# Mutating a nanobody against a CheW-like domain

The target, from a CheW-like domain-containing protein of Paenibacillaceae: MTAPQQIQQLVTFRIETEEFGLPIADVYEIIFVPAITPISQAPKSIVGVINLRGEVIPVVDLRIQFLKEPVKSKKQRIMITRFQERAIGLLVDEVKEVLRIDENSLEPVPDTLVTAQTAYMRAICKMDHRLIVLLHLEHLIDIMEMNSIIREIDHKEENVL

The starting nanobody: QVQLQESGGGLVQAGGSLRLSCAASGRTDSIYPVGWFRQAPGKEREFVAAIFWRDGSTYDADSVKGRFAISRDNAKNTVYLQMNSLKPEDTAVYYCAALVLLLSPYSYKFEDYWGQGTQVTVSS

Backbone model:
Amino acid sequence: MTAPQQIQQLVTFRIETEEFGLPIADVYEIIFVPAITPISQAPKSIVGVINLRGEVIPVVDLRIQFLKEPVKSKKQRIMITRFQERAIGLLVDEVKEVLRIDENSLEPVPDTLVTAQTAYMRAICKMDHRLIVLLHLEHLIDIMEMNSIIREIDHKEENVL
Amino acid sequence: QVQLQESGGGLVQAGGSLRLSCAASGRTDSIYPVGWFRQAPGKEREFVAAIFWRDGSTYDADSVKGRFAISRDNAKNTVYLQMNSLKPEDTAVYYCAALVLLLSPYSYKFEDYWGQGTQVTVSS
């Protein structure tokens, strides 16, 4: 395993009352929520696909992924994220800020919180009065691919378009 | 530090057309997407269409696809919503909105800026 990459800036966002973050390098765009084309037989957390500049991008509702009630928020946004050449849209309740962080602000996820369902948690950032859960985008995508989500979407994207 | 001013609303007969304008002023170099939303009486506010400020690409809601078109004039810092083939169900208050990235002492904050809204009424 390689050493953890150095993280200097996070895009922070909210799901319900909890704050999460991704490295700014993983976030390409933040968009208003457009029409989403549903995909039959997709897991509940996959709300569908969007077409952005001709690219078909799957959208994951993080409320549903985190086993929360799927409530619409007036500040809902999709964060377009990319890992390697794969793009995924993350539907969140609110995108809050780009926050510069100190390397010493990051703490490992406590062993008692590490499960198969939390494998996408990379670290915990404690700053002042805030606790921000840093997500591991690659692991989030890997979990969805292991559930055949990404393979199903890639196949249907070719047929639908 | 961004101000949005809508104009162009009004009363129009079904089948007619109307063009809304959203003029942006202030620190417009920090605007990310600009979009239009609408809210009919007793209903939730809904997305209509948006345009990326920098490259002009657009996206819209299914309910207006083919009838509404969003565009921009960078020289005037203005975004337009062309509404054609209007129906009574398009009756709503239309709001211009922008997602703006603002510098603060310790971070860059995402802020939603909204215009005051402009009424569009489509008579049958």

Every structure and binding outcome here is computed, and none is measured. Residues are numbered sequentially along each chain, without an antibody numbering scheme.

The site spans two target strands. One carries I30 and I31 and leads into a loop bearing F32, which the binder's CDR1, CDR2 and framework surround. The other, V95 to R100, lies alongside CDR3. Target L52, R53 and R77 add further contacts. Each variant is made from, and compared with, the best design so far, called the reference.

## Y108F

Binder Y108, in CDR3, shares a backbone hydrogen bond with target V98. With phenylalanine here, the predicted interaction suffers. The variant cannot be placed reliably, and the original backbone bond does not explain why losing a side-chain hydroxyl matters.

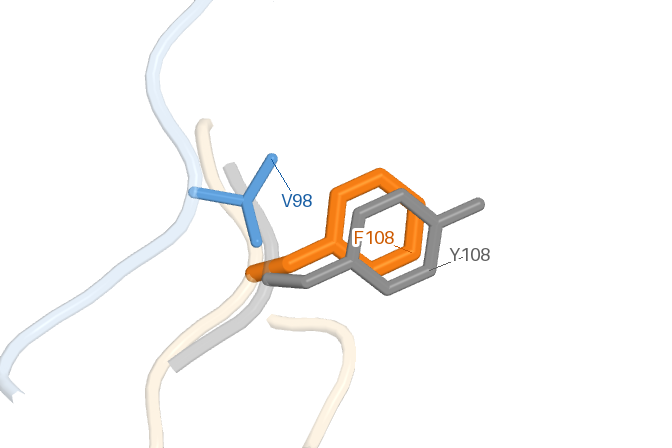
Y108F beside target V98, with the old side chain in gray, the new one in orange and the target in blue. Each close-up shows one of several predicted models, with close polar atoms joined by dashes; the description keeps to bonds found in a majority of the models.

## G35L

Binder G35, in CDR1, grazes target F32. The leucine variant is predicted to perform worse than the reference. Its pose is uncertain, but leucine plausibly crowds the space that target F32 occupies.

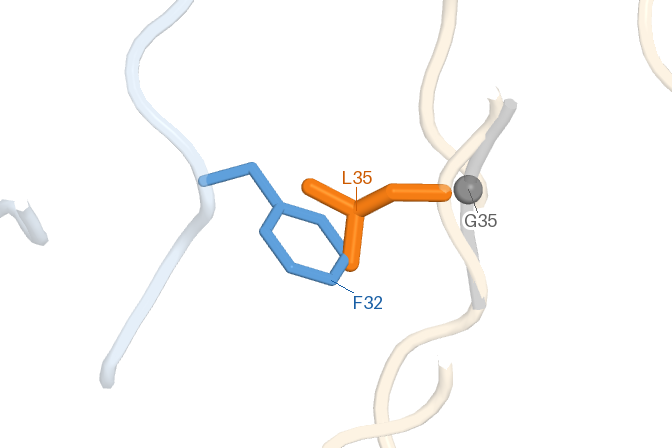
G35L laid onto the reference pose, with target F32.

## Y59W

Binder Y59, in CDR2, rests against target I31, P34 and L52 and hydrogen-bonds to the backbone of target F32. With tryptophan, the modelled interface is far worse than the reference's. No dependable pose emerges. The larger ring lacks tyrosine's hydroxyl and probably cannot reproduce its combination of fit and bonding.

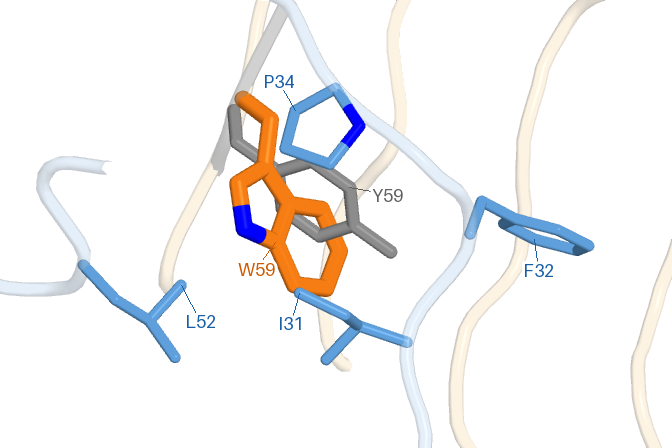
Y59W laid onto the reference pose, with target I31, F32, P34 and L52.

## G35W

Binder G35, at the edge of target F32, now becomes tryptophan. Per the model, binding moves sharply downward. The geometry is unresolved, though a heavier penalty than leucine's fits the idea of limited room.

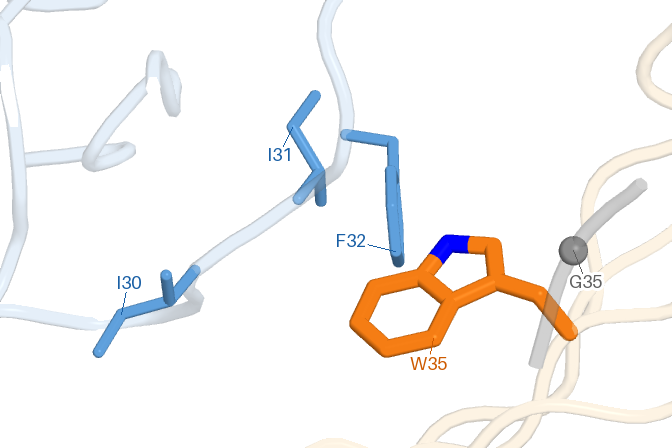
G35W with target I30, I31 and F32.

## Y106S

Binder Y106, in CDR3, only brushes target L99 and R100. With serine, predicted binding persists essentially unchanged, so the starting design remains the reference. Serine still skims target L99, suggesting that the ring contributes little.

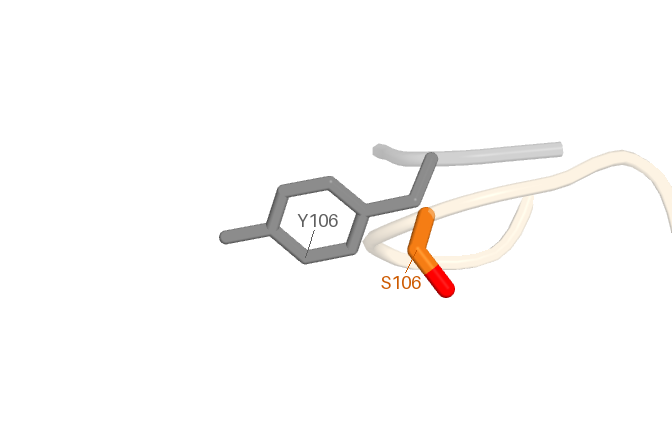
Y106S, with no target residue near enough to draw.

## L99M, S104Y and Y106G

In CDR3, binder L99 lies against target I30, S104 has no lasting contact, and Y106 lightly meets target L99 and R100. The predicted interaction benefits from the three mutations, and this variant becomes the reference.

Binder M99 reaches target R77 as well as I30, while Y104 makes no stable contact and G106 grazes target L99. Flexible methionine may fit this surface better, but the gain cannot be assigned to one mutation.

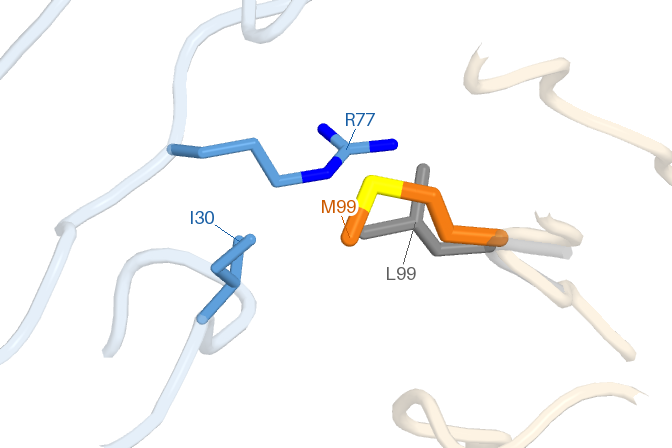
L99M with target I30 and R77.

## G35W, T58E and S107K

Binder G35 borders target F32, T58 in CDR2 has no consistent partner, and S107 in CDR3 hydrogen-bonds to target E97. The variant is predicted to perform far worse than the reference, and its placement is unreliable. G35W was very damaging alone and could account for this, leaving the other two mutations unjudged.

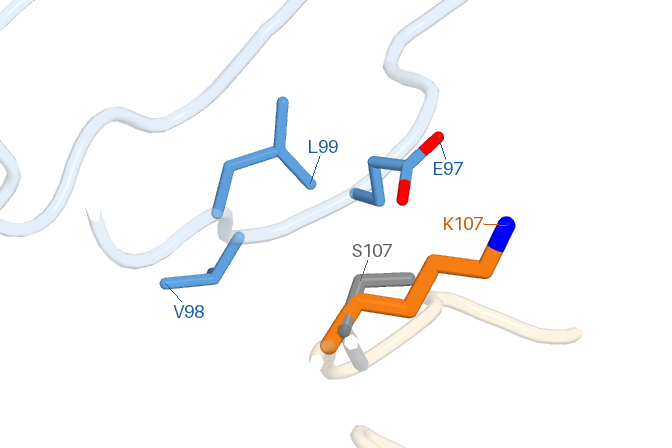
S107K with target E97, V98 and L99.

## R54N

Binder R54, in CDR2, has no persistent contact with the target. With asparagine, the computed interface is better than the reference's, and the mutation is carried forward. N54 also lacks a stable partner, so the contacts do not explain the gain.

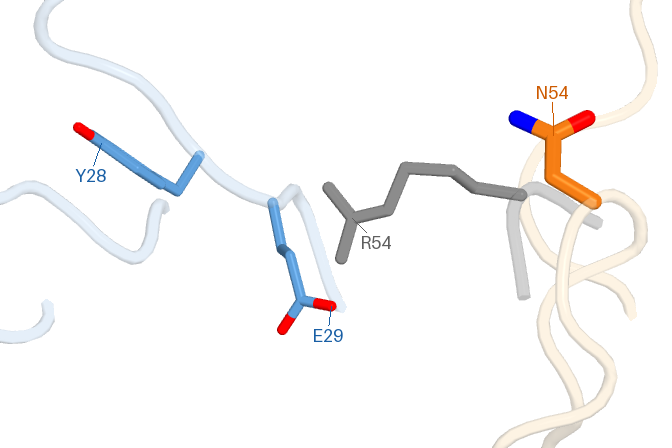
R54N with target Y28 and E29.

## L101I, F110L and D112E

In CDR3, binder L101 touches target V98, and D112 forms a salt bridge with target R77. Binder F110 nestles among target I30 and V95 through V98, sharing a backbone hydrogen bond with K96. Per the model, binding falls steeply after these mutations.

Binder E112 keeps the salt bridge, but I101 loses its contact and L110 retains only target I30 and V95. New contacts from binder M99 to target I31 and F32 do not compensate. A looser hold on the strand is the likely cause, though the individual effects are entangled.

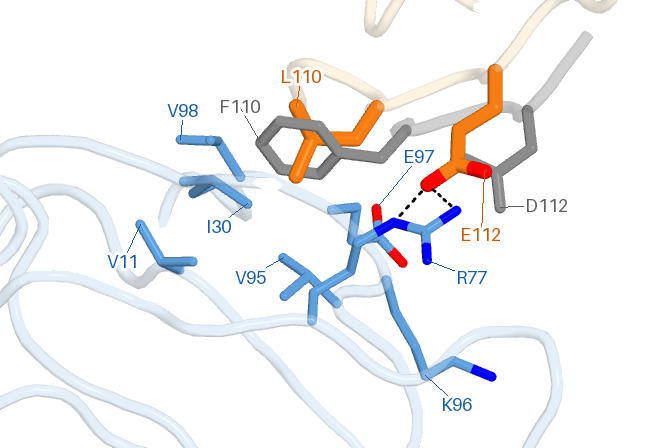
F110L and D112E with target I30, R77 and V95 through V98.

## F110H

Binder F110, spanning target I30 and the V95 to V98 stretch, becomes histidine. Predicted binding deteriorates severely, and no trustworthy pose results. A smaller, more polar ring probably suits this largely nonpolar patch poorly.

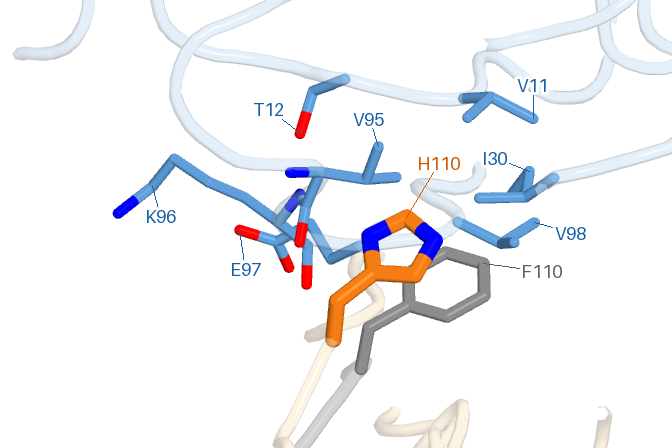
F110H laid onto the reference pose, with target V11, T12, I30 and V95 through V98.

## F110L

The same binder F110, between target I30 and the neighbouring strand, now changes to leucine alone. The predicted interaction suffers, though less than with the triple mutation.

L110 keeps the backbone bond to target K96, but its packing shrinks to V95. Elsewhere, binder Y32, F52 and M99 pick up target I30, L52 and I31, respectively. Taken with histidine, this suggests that the patch needs both phenylalanine's size and its hydrophobicity.

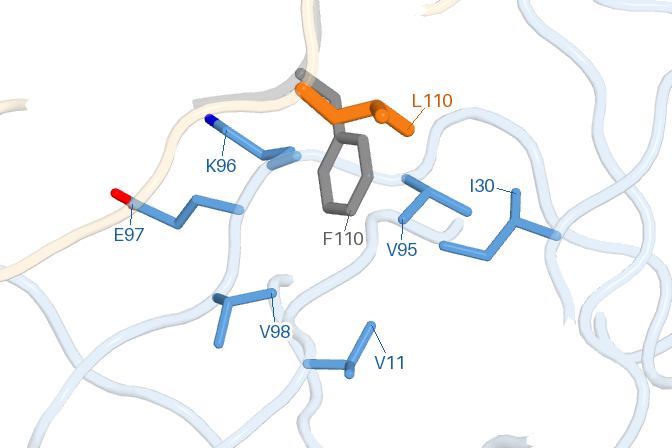
F110L with target V11, I30 and V95 through V98.

## S57W, Y59K and K109L

In CDR2, binder S57 touches and hydrogen-bonds to target R53, while Y59 meets target I31, P34, L52 and the F32 backbone. In CDR3, K109 leans on target E97. The variant is predicted to perform far worse than the reference, with no well-defined pose. Losing Y59 is a reasonable suspect given Y59W, but any of the three could contribute.

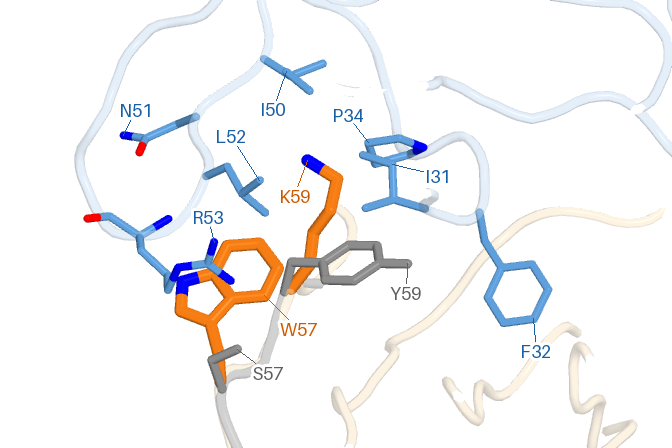
Y59K and S57W laid onto the reference pose, with target I31, F32, P34 and I50 through R53.

## P33Q

Binder P33, in CDR1, sits against target F32. With glutamine, the modelled interface is far better, and this variant becomes the reference.

Q33 keeps that contact and adds a hydrogen bond to the backbone of target I30. Binder Y32 also gains packing and a hydrogen bond there, and M99 reaches target F32. Meanwhile, binder F52 releases target I31, and S57 releases target R53. Unlike proline, glutamine can donate hydrogen bonds and leaves the backbone freer, which may help CDR1 settle against the strand.

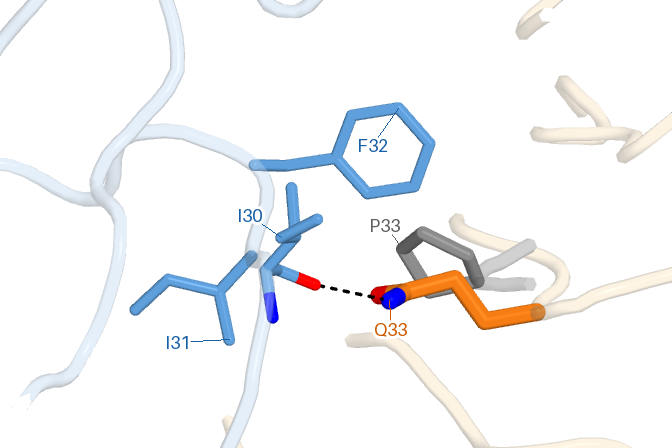
P33Q with target I30, I31 and F32.

## G35A

Binder G35, in marginal contact with target F32, gains a methyl group. Predicted binding stays about the same, and the reference keeps glycine. A35 now presses against target F32 while binder A50 loses that contact, apparently an even trade. There seems to be room for alanine, but not for leucine or tryptophan.

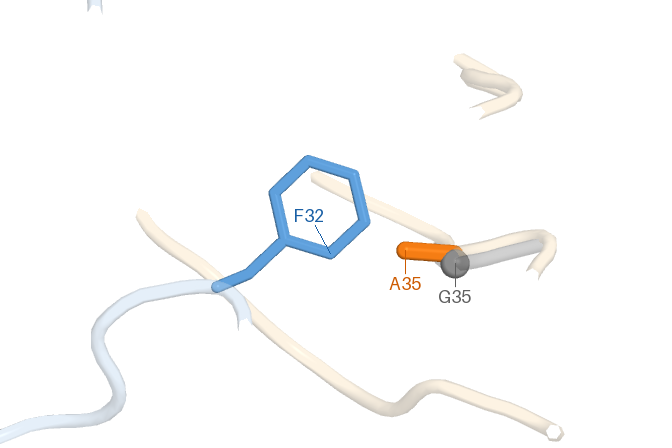
G35A with target F32.

## Y32L

Binder Y32, in CDR1, lies against target I30 and hydrogen-bonds to its backbone. With leucine, expected binding is essentially unchanged, and the mutation is not kept.

L32 has no lasting contact, binder Q33 loses target F32, and M99 loses target R77. However, binder F52 gains target I31, L52 and R53, which may offset those losses.

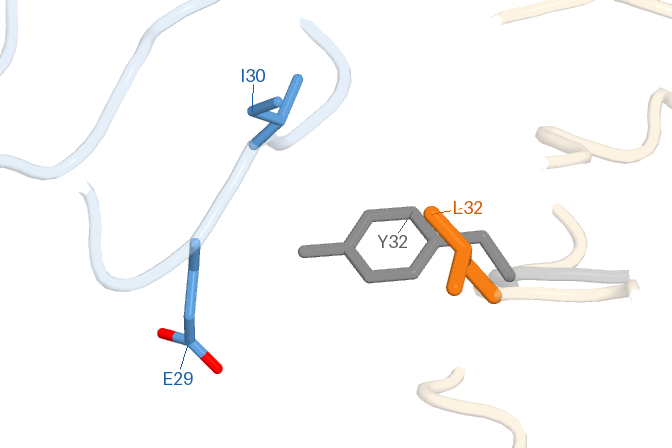
Y32L with target E29 and I30.

## G106V

In the current reference, binder G106 shares a backbone hydrogen bond with target R100. The predicted interaction is largely unaffected by valine, so glycine stays. V106 makes the same bond, and the side chain seems to matter little, as Y106S also suggested.

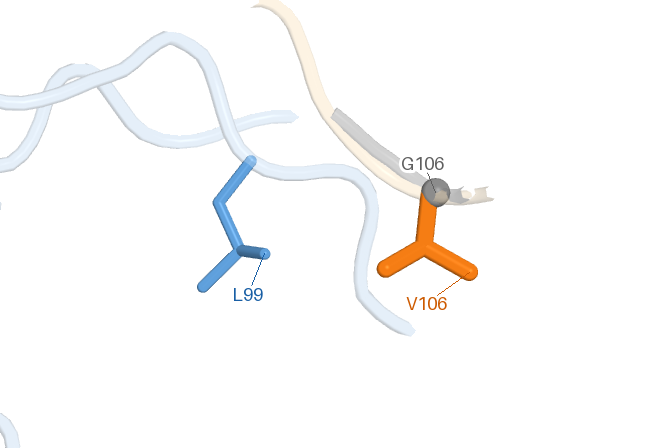
G106V with target L99.

## The resulting design

The best design carries P33Q, R54N, L99M, S104Y and Y106G. Its interface is confidently modelled, and it is predicted to bind far better than the starting nanobody.

Its sequence: QVQLQESGGGLVQAGGSLRLSCAASGRTDSIYQVGWFRQAPGKEREFVAAIFWNDGSTYDADSVKGRFAISRDNAKNTVYLQMNSLKPEDTAVYYCAAMVLLLYPGSYKFEDYWGQGTQVTVSS

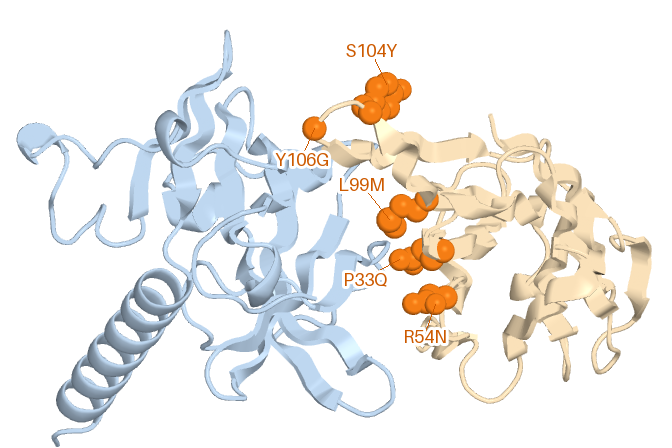
The final complex, with the target in pale blue, the binder in pale orange and the mutated side chains as orange spheres.

## What the target wants

The predictions favor a binder that hydrogen-bonds to exposed target backbone and covers the nonpolar surface beside it. Glutamine at binder position 33 gives the clearest gain, bonding to target I30. Tyrosine at 59 pairs an aromatic surface with a bond to the target F32 backbone, and phenylalanine at 110 covers target I30 and V95 through E97.

Binder F37, F47, A50 and M99 enclose target F32, while the backbone at 106, 108 and 110 pairs with target R100, V98 and K96. Binder S107 hydrogen-bonds to target E97, and D112 and E44 form salt bridges with target R77 and K72, though none of these three is tested alone. Asparagine at binder 54 and tyrosine at 108 are favored for reasons the contacts leave open, whereas positions 32 and 106 tolerate the substitutions tried.

The predictions argue against bulky residues at binder 35, tryptophan at 59, and smaller or more polar side chains at 110.